The target is an anti-sigma factor antagonist.

Target sequence: MDLDLSARDLEGVSVVAVNGEIDVYTAPRLRDRITDLVGSGTYRIVIDLEGVEFLDSTGLGVLVGGLKKVRAHNGSLQLVCTQERLLKIFRITGLAKVFAIHEDVASAVAAA

Starting nanobody, numbered sequentially along its chain: QVQLVESGGGVVQTGDSLMLSCTVSGHISPLDILGWFRQTPRKQREFVAAIDTDIDFAIYGNSVKGRFTVSRDNAKNMVYLRMNSLKPEDTAVYFCAVAEDFAGFQERPPEVAYWGQGTQVTVSS

Folding the sequences together gives this model.
Amino acid sequence: MDLDLSARDLEGVSVVAVNGEIDVYTAPRLRDRITDLVGSGTYRIVIDLEGVEFLDSTGLGVLVGGLKKVRAHNGSLQLVCTQERLLKIFRITGLAKVFAIHEDVASAVAAA
Amino acid sequence: QVQLVESGGGVVQTGDSLMLSCTVSGHISPLDILGWFRQTPRKQREFVAAIDTDIDFAIYGNSVKGRFTVSRDNAKNMVYLRMNSLKPEDTAVYFCAVAEDFAGFQERPPEVAYWGQGTQVTVSS
Repeated sequence: MDLDLSARDLEGVSVVAVNGEIDVYTAPRLRDRITDLVGSGTYRIVIDLEGVEFLDSTGLGVLVGGLKKVRAHNGSLQLVCTQERLLKIFRITGLAKVFAIHEDVASAVAAA
Repeated sequence: QVQLVESGGGVVQTGDSLMLSCTVSGHISPLDILGWFRQTPRKQREFVAAIDTDIDFAIYGNSVKGRFTVSRDNAKNMVYLRMNSLKPEDTAVYFCAVAEDFAGFQERPPEVAYWGQGTQVTVSS
């Protein structure tokens, strides 16, 4: 199972690009990256899911946990996703009402 | 300190429904996740279900998806597991658990902060 995470700052927002599969084996790496960002004082985060090939319920749980962590610091966690198969997962689980999901990084950063 | 006390276990027949309850006492962070595991005598504890304490989001183990529902009542400090369409394979000791995130419940071994004492569920044919 492969997961690649890269981060960059854009207009004071940390943009974390996620490539590969987010599942029970790889989700802890995403969790740890988010936890590290919050621990270092970063509370405005964009998770770019455009490179994600697979996303299961464990991965969704990590995103929920990340959202809660930044909200505890009056921050925000924005998602970027245009893949219909992933958007369907967010709709079916009810998380489309919880997350702001954007079509591009620029929009997500502006909302952060 | 957190204490978790399960109740509602018992002997039921295949196809029956049963609801387990877990009373949570002590301090739990709004960031914590509440959930359920189960164990048979010769196996490691198997993840059953987990629910966020704040956001309306839950995850389920593959063997119980579609049959079991986890829920909570924060005002009463309770978490519940409603088990429908029970099978003999669901026979186990069911444990209430607290973890810091959903990934913790899925790790091997699970990263669980607190365990309950367990309640026996027996499903006969």

All structures and outcomes here are computed predictions, and none has been tested by experiment.

The first variant is Phe102Tyr, in the binder's CDR3, where phenylalanine rests against Gly61 of the target. The modelled interface is essentially unchanged, and the starting design remains the baseline. Tyrosine covers the same glycine. Having no side chain, a glycine leaves an open patch of helix on which either flat ring can presumably lie, with little gained or lost by the hydroxyl.

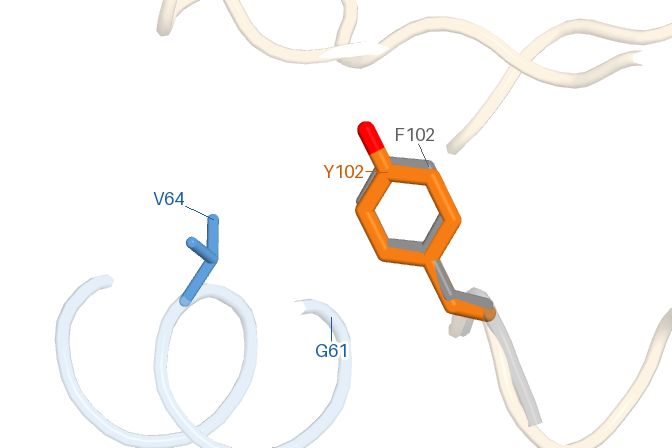
Phe102Tyr near target Gly61 and Val64, with the old side chain in gray, the new one in orange and the target's residues in blue. Only one of the repeated predictions is pictured each time, with dashes for its possible hydrogen bonds; only those that persist from model to model count as bonds in the text.

Phe57Val + Asp101Asn alters two kinds of contact. Phe57, in CDR2, sits against the target's Leu60, Gly61, Val64 and Leu95, while Asp101, in CDR3, forms a salt bridge with target Arg31. The pair is predicted to destabilize the complex severely. No reliable binding mode emerges. Valine may be too short to fill the hydrophobic patch, and asparagine lacks the charge for the salt bridge, but their shares of the loss cannot be separated.

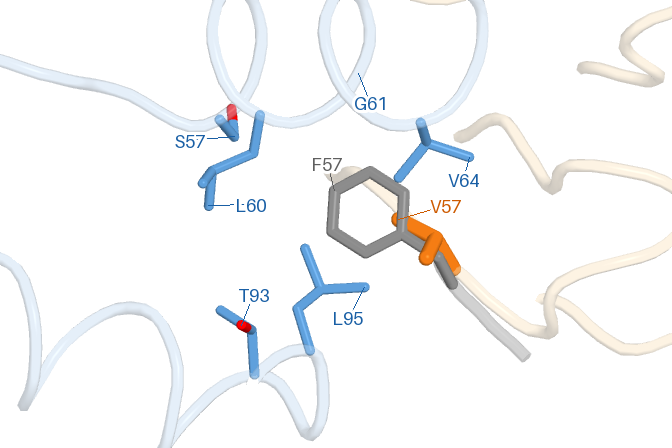
Phe57Val, with the variant laid onto the earlier design's pose, beside target Leu60, Gly61, Val64 and Leu95.

In Leu31Arg + Phe57Thr, the same phenylalanine changes along with a CDR1 leucine that lies against target Lys68. This variant is expected to be a much weaker binder, and its position on the target is uncertain. Arginine would bring a positive charge close to the lysine, while threonine would offer a small, partly polar group to a nonpolar surface. Either could be responsible.

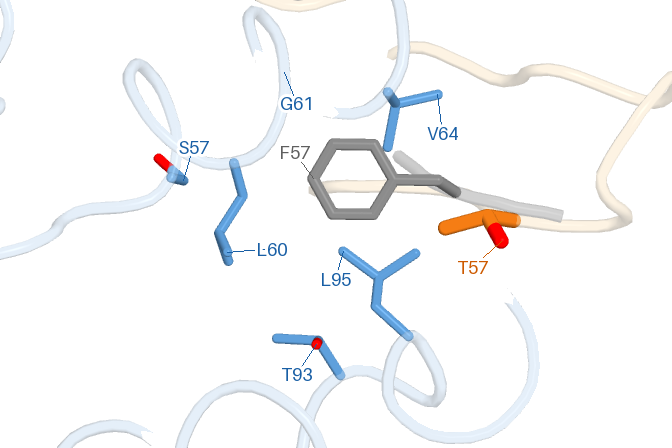
Phe57Thr with target Leu60, Gly61, Val64 and Leu95.

Phe57His changes only the ring that covers the target's Leu60, Gly61, Val64 and Leu95. The modelled interface deteriorates sharply, leaving no dependable pose. Histidine is aromatic too, but smaller and much more polar. Taken with the valine and threonine variants, this suggests that the site needs a large hydrophobic surface, and that a ring alone is not enough.

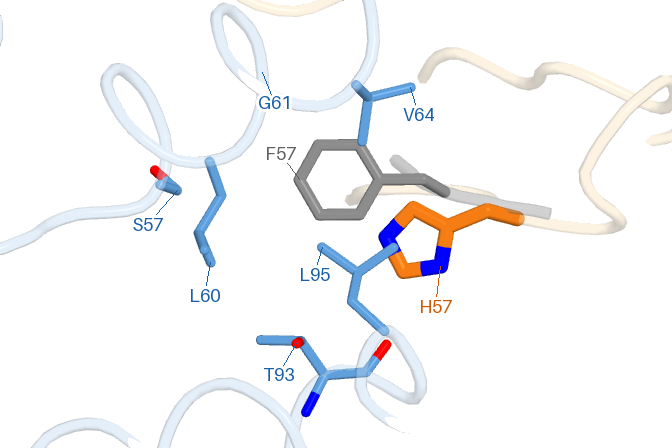
Phe57His with target Leu60, Gly61, Val64 and Leu95.

Gln106Thr shortens a CDR3 side chain that touches target Val24 and Thr58 and hydrogen-bonds to the latter. The edit is predicted to stabilize the complex, and it enters the baseline. Threonine only grazes those two residues, so the contacts do not explain the gain. A short, branched side chain may suit the loop better, or have less freedom to lose on binding.

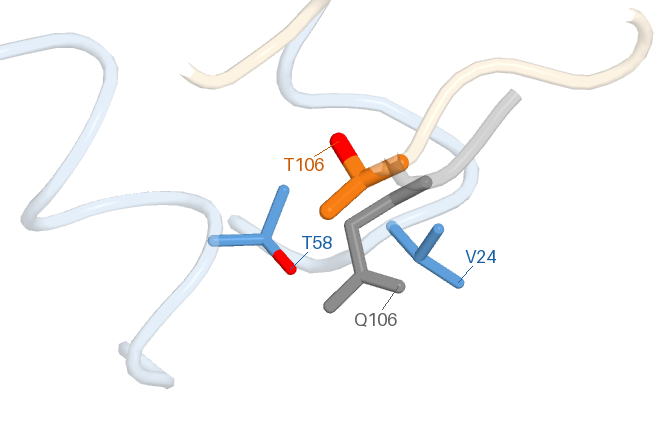
Gln106Thr beside target Val24 and Thr58.

Leu31Ala + Asp52Glu concerns the binder residues around target Lys68: the leucine leans on it, and the CDR2 aspartate both touches it and pairs with its charge. A far weaker binder is expected, with no trustworthy placement on the target. Alanine removes most of the leucine's nonpolar surface, and glutamate holds its charge farther out than aspartate does. The fit around the lysine may depend on either feature, or on both.

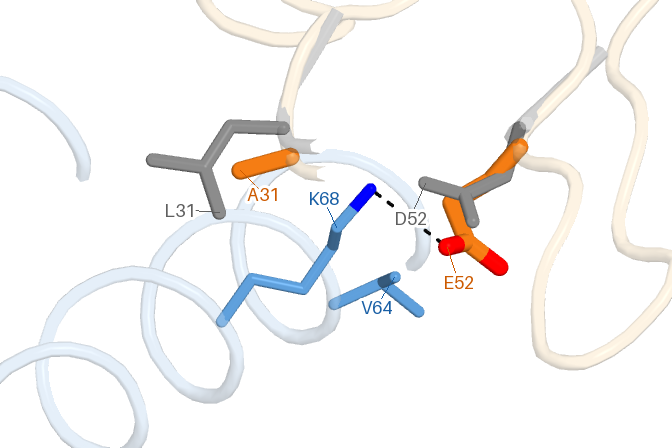
Asp52Glu and Leu31Ala with target Val64 and Lys68.

Ile55Val trims a methyl group from a CDR2 residue that contacts the target's Val64, Lys68 and Val98. The modelled interface deteriorates, and the baseline keeps isoleucine. Valine still reaches both target valines but loses touch with Lys68, so the cost probably comes from less complete packing.

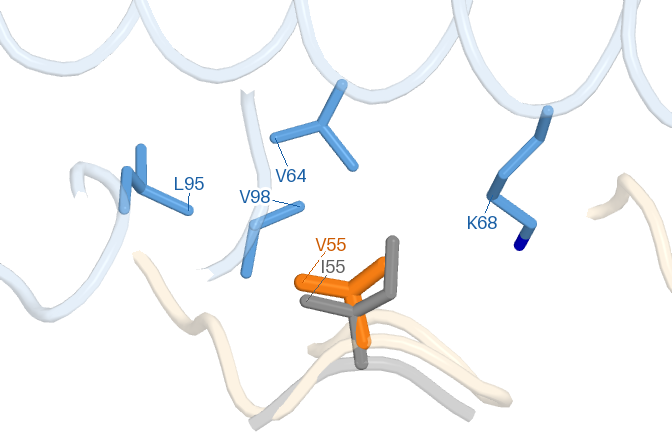
Ile55Val among target Val64, Lys68, Leu95 and Val98.

Ile55Val + Ala103Leu combines that same trimming with a larger side chain in CDR3, where alanine touches only target Arg31. Together they are predicted to stabilize the complex, and both are carried forward. Leu103 spreads across the target's Ala27, Pro28, Arg31 and Val62, and in this model Val55 retains the Lys68 contact. Since Ile55Val alone is unfavorable on the same baseline, the leucine is the likely source of the gain, covering nonpolar surface that alanine cannot reach.

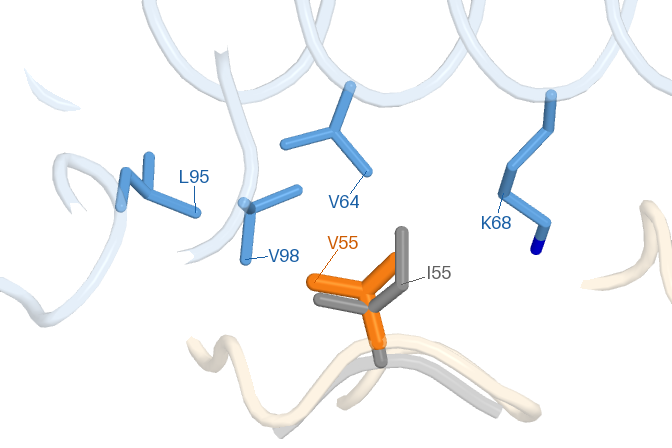
Ile55Val among target Val64, Lys68, Leu95 and Val98.

Ile59His + Leu103Arg replaces that leucine, along with a CDR2 isoleucine that rests on target Ser57. The variant is expected to be a much weaker binder and has no well-defined pose. Arginine would place a positive charge on a largely nonpolar patch, next to the target's own Arg31. That is a plausible cause, although the histidine may also contribute.

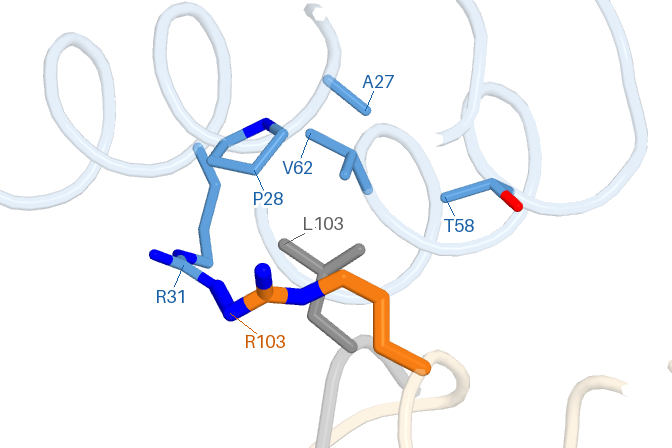
Leu103Arg with target Ala27, Pro28, Arg31 and Val62.

Asp101Ile puts a hydrocarbon side chain in place of the carboxylate paired with target Arg31. This is predicted to destabilize the complex greatly, and the binder can no longer be placed with confidence. Isoleucine can neither balance the arginine's charge nor accept its hydrogen bonds, which points to the salt bridge as an anchor.

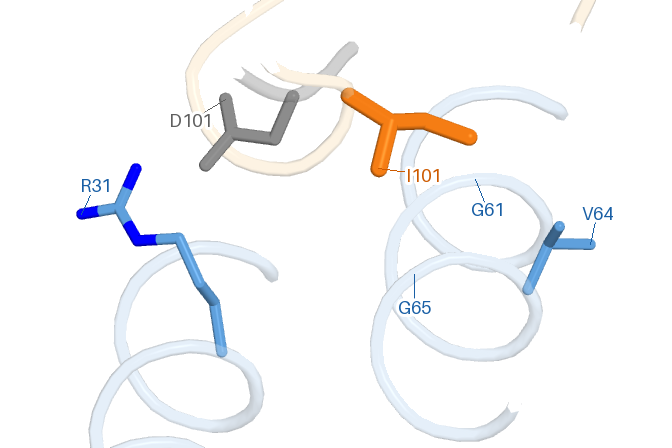
Asp101Ile near target Arg31, Gly61, Val64 and Gly65.

Pro30Ser changes a CDR1 residue whose backbone hydrogen-bonds to target Lys68. The modelled interface is about as good as before, and proline stays in the baseline. Serine makes the same bond. A contact through the main chain can survive a change of side chain, provided the loop keeps its shape.

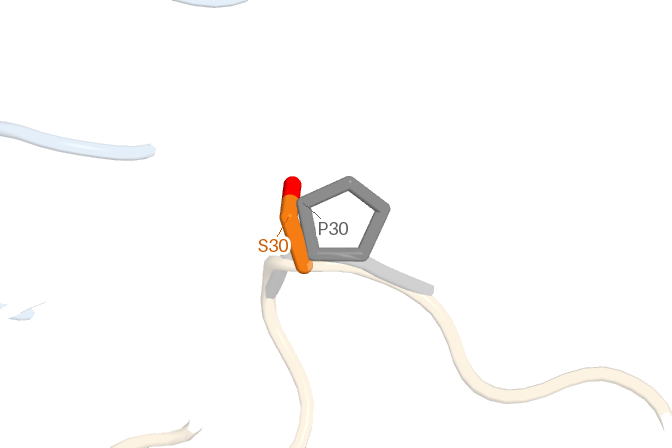
Pro30Ser, with no target residue close enough to be drawn.

Leu103Phe enlarges the side chain lying on the target's Ala27, Pro28, Arg31 and Val62. A far weaker binder is expected. Phenylalanine touches the same residues, so the contacts alone do not account for the drop. Its broad, rigid ring may fit less comfortably than leucine's branched tip, which would make shape as important here as hydrophobicity.

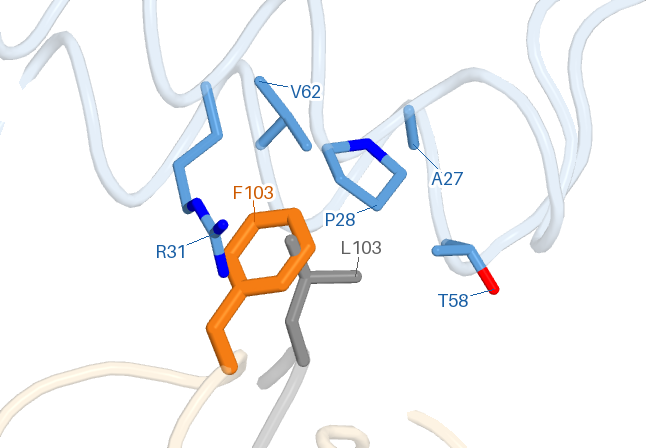
Leu103Phe with target Ala27, Pro28, Arg31 and Val62.

With Asp101Thr, the binder's partner for target Arg31 becomes a small, neutral alcohol. The modelled interface deteriorates badly, and no convincing pose remains. Threonine can form hydrogen bonds, yet it shares the fate of isoleucine and of the variant containing asparagine. The simplest reading is that this position needs its negative charge, although aspartate may also help shape the loop.

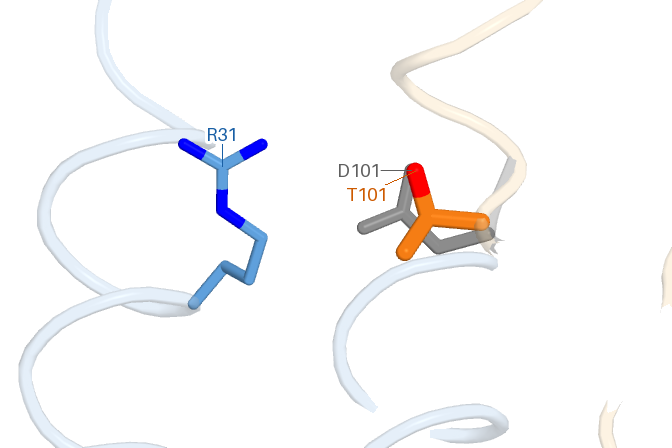
Asp101Thr beside target Arg31.

Thr53Val + Asp56Phe makes two peripheral CDR2 residues hydrophobic. The threonine only brushes target Lys68, and the aspartate is just within reach of target Thr93. The edits are predicted to destabilize the complex. Neither new side chain holds a persistent contact with the target, so the added nonpolar surface seems to go unused, while the loop gives up polar groups that may have supported it.

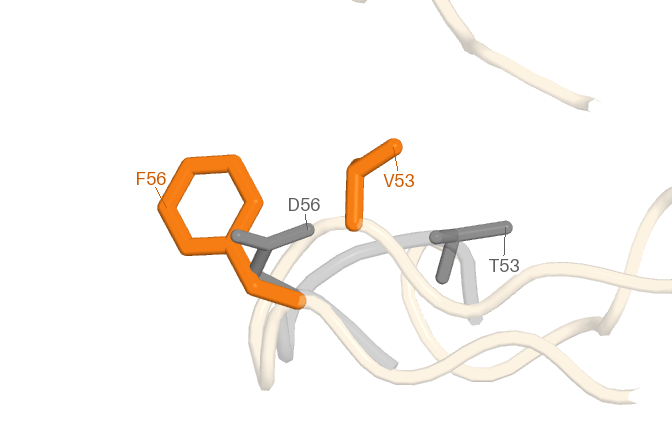
Thr53Val and Asp56Phe, with the old binder laid onto the new pose and no target residue close enough to be drawn.

Ile59Leu + Thr106Leu changes the binder residue on target Ser57 and the one that lightly meets target Val24 and Thr58. The variant is expected to be a much weaker binder. Leu59 still contacts Ser57 and Leu106 settles against Thr58, while the binder's Phe57 loses contact with target Gly61. These modest differences do not readily explain so large a loss. Both edits remove branching next to the backbone, which might alter how the loops sit.

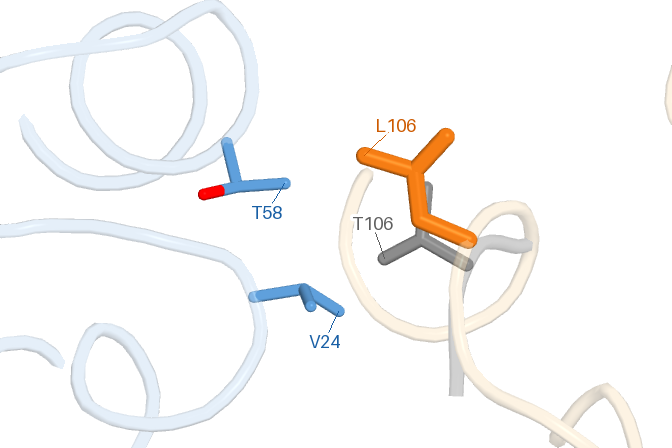
Thr106Leu beside target Val24 and Thr58.

Val55Asp + Leu103Asp introduces carboxylates at two packing positions, one facing the target's Val64, Lys68 and Val98, the other its Ala27, Pro28, Arg31 and Val62. The pair is predicted to destabilize the complex severely, with no credible binding mode. Each site includes a positive residue, but each is otherwise nonpolar. The cost of stripping water from a carboxylate probably outweighs any attraction at one or both.

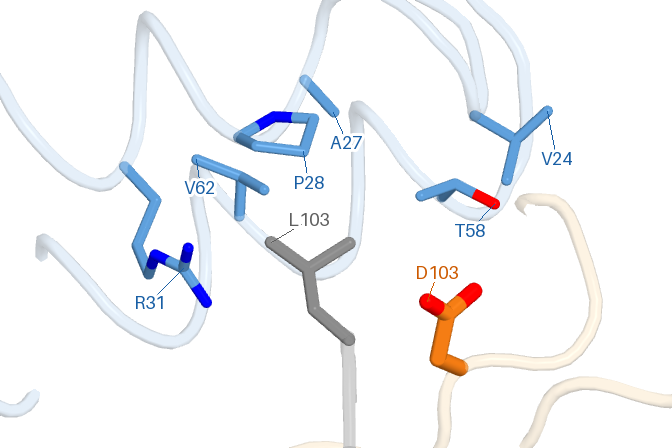
Leu103Asp, with the variant laid onto the earlier design's pose, near target Ala27, Pro28, Arg31 and Val62.

Glu107Ala + Pro110Ser alters two CDR3 residues. The glutamate forms a salt bridge with target Arg31, and the proline has no lasting contact with the target. The modelled interface improves, and both edits join the baseline. Ala107 merely skims target Val24, and Ser110 makes no stable contact. Elsewhere, the binder's Thr106 now packs against and hydrogen-bonds to target Thr58, and its Arg108 meets target Pro28, although its Phe57 leaves target Gly61. The loop appears to settle differently, in a way that more than repays the lost salt bridge. Neither edit can be credited separately.

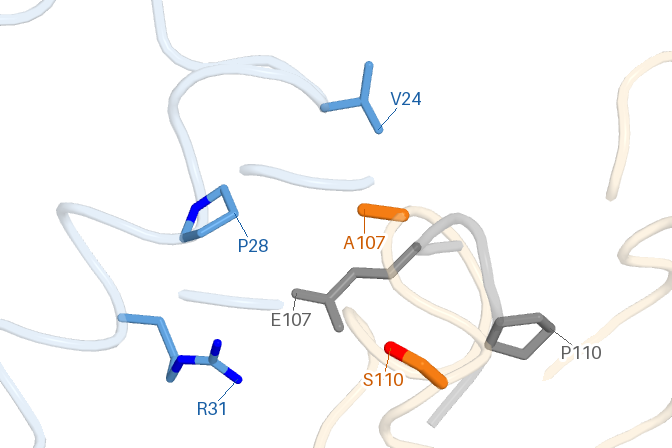
Glu107Ala and Pro110Ser near target Val24, Pro28 and Arg31.

Thr106Gln restores the original residue where threonine now touches and hydrogen-bonds to target Thr58. A weaker binder is expected, so threonine stays. Glutamine hydrogen-bonds to both Ser57 and Thr58 of the target, including the serine's backbone, but the binder's Ile59 loses its hold on Ser57. The longer side chain may compete with that packing. Threonine is thus preferred on two baselines, even though glutamine offers richer hydrogen bonding.

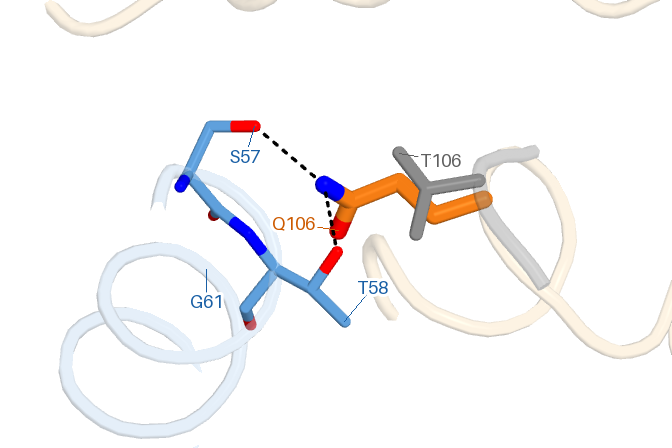
Thr106Gln with target Ser57, Thr58 and Gly61.

Leu103Thr + Glu111Gln shrinks the side chain covering the target's Ala27, Pro28, Arg31 and Val62, and neutralizes a CDR3 glutamate paired with that arginine. The modelled interface deteriorates, and neither edit is kept. Thr103 reaches only Pro28, and Gln111 has no regular partner on the target. Other contacts appear, between binder Phe57 and target Gly61, between binder Asp101 and target Arg31, and in a salt bridge from binder Arg108 to target Asp32. They apparently fail to offset the lost packing and charge pairing, either of which could drive the decline.

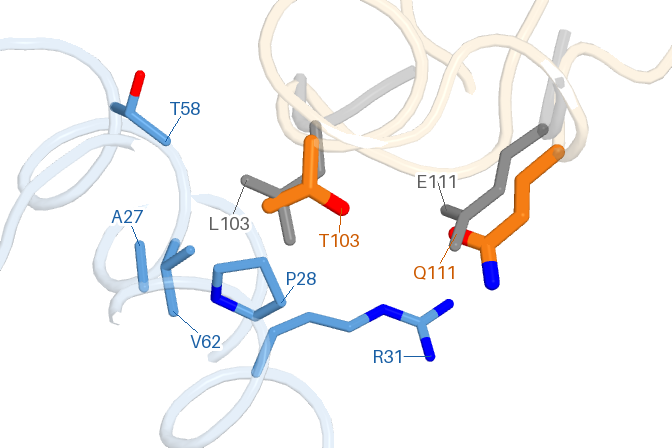
Leu103Thr and Glu111Gln with target Ala27, Pro28, Arg31 and Val62.

The best design overall carries Ile55Val + Ala103Leu + Gln106Thr + Glu107Ala + Pro110Ser. It is expected to be a much stronger binder than the starting nanobody, and its interface is modelled with confidence.

Final sequence: QVQLVESGGGVVQTGDSLMLSCTVSGHISPLDILGWFRQTPRKQREFVAAIDTDVDFAIYGNSVKGRFTVSRDNAKNMVYLRMNSLKPEDTAVYFCAVAEDFLGFTARPSEVAYWGQGTQVTVSS

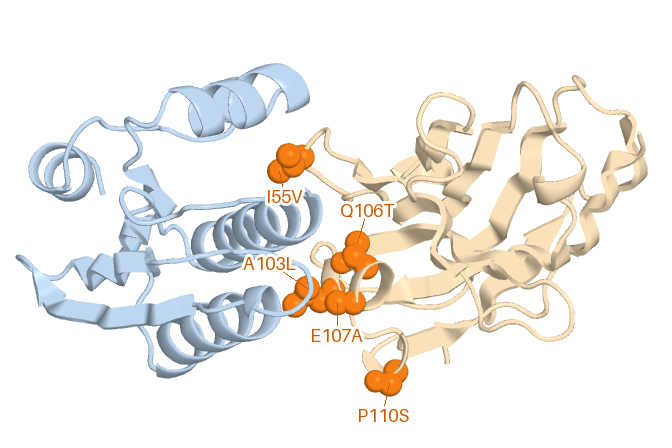
The final complex, with the target in pale blue, the binder in pale orange and the side chains that differ from the start as orange spheres.

Against this mostly helical face of the target, the predictions favor well-fitted hydrophobic side chains alongside precisely placed negative charges. Binder position 57 calls for a large nonpolar ring, phenylalanine, on the target's Leu60, Val64 and Leu95. Position 103 is best served by leucine on the target's Ala27, Pro28, Arg31 and Val62. Position 55 takes a branched aliphatic residue against target Val64 and Val98, and although the final design has valine, isoleucine does better in the direct comparison. Phenylalanine or tyrosine at 102 can cover target Gly61.

Target Arg31 is best met by the binder's Asp101, with Glu111 as a further partner, whereas the salt bridge from position 107 can be given up, at least alongside Pro110Ser. The predictions also favor keeping the binder's Leu31 and Asp52 around target Lys68 and its Ile59 on target Ser57, though these are only ever changed together with other residues. A compact threonine at 106 suits target Thr58.

The changes to avoid, by these predictions, are a neutral residue at 101, a smaller or more polar one at 57, and phenylalanine at 103. Variants that put charge on the hydrophobic patches, or add nonpolar groups that do not reach the target, also fare poorly. An extra hydrogen bond or salt bridge appears worthwhile only when the surrounding loop and packing can accommodate it.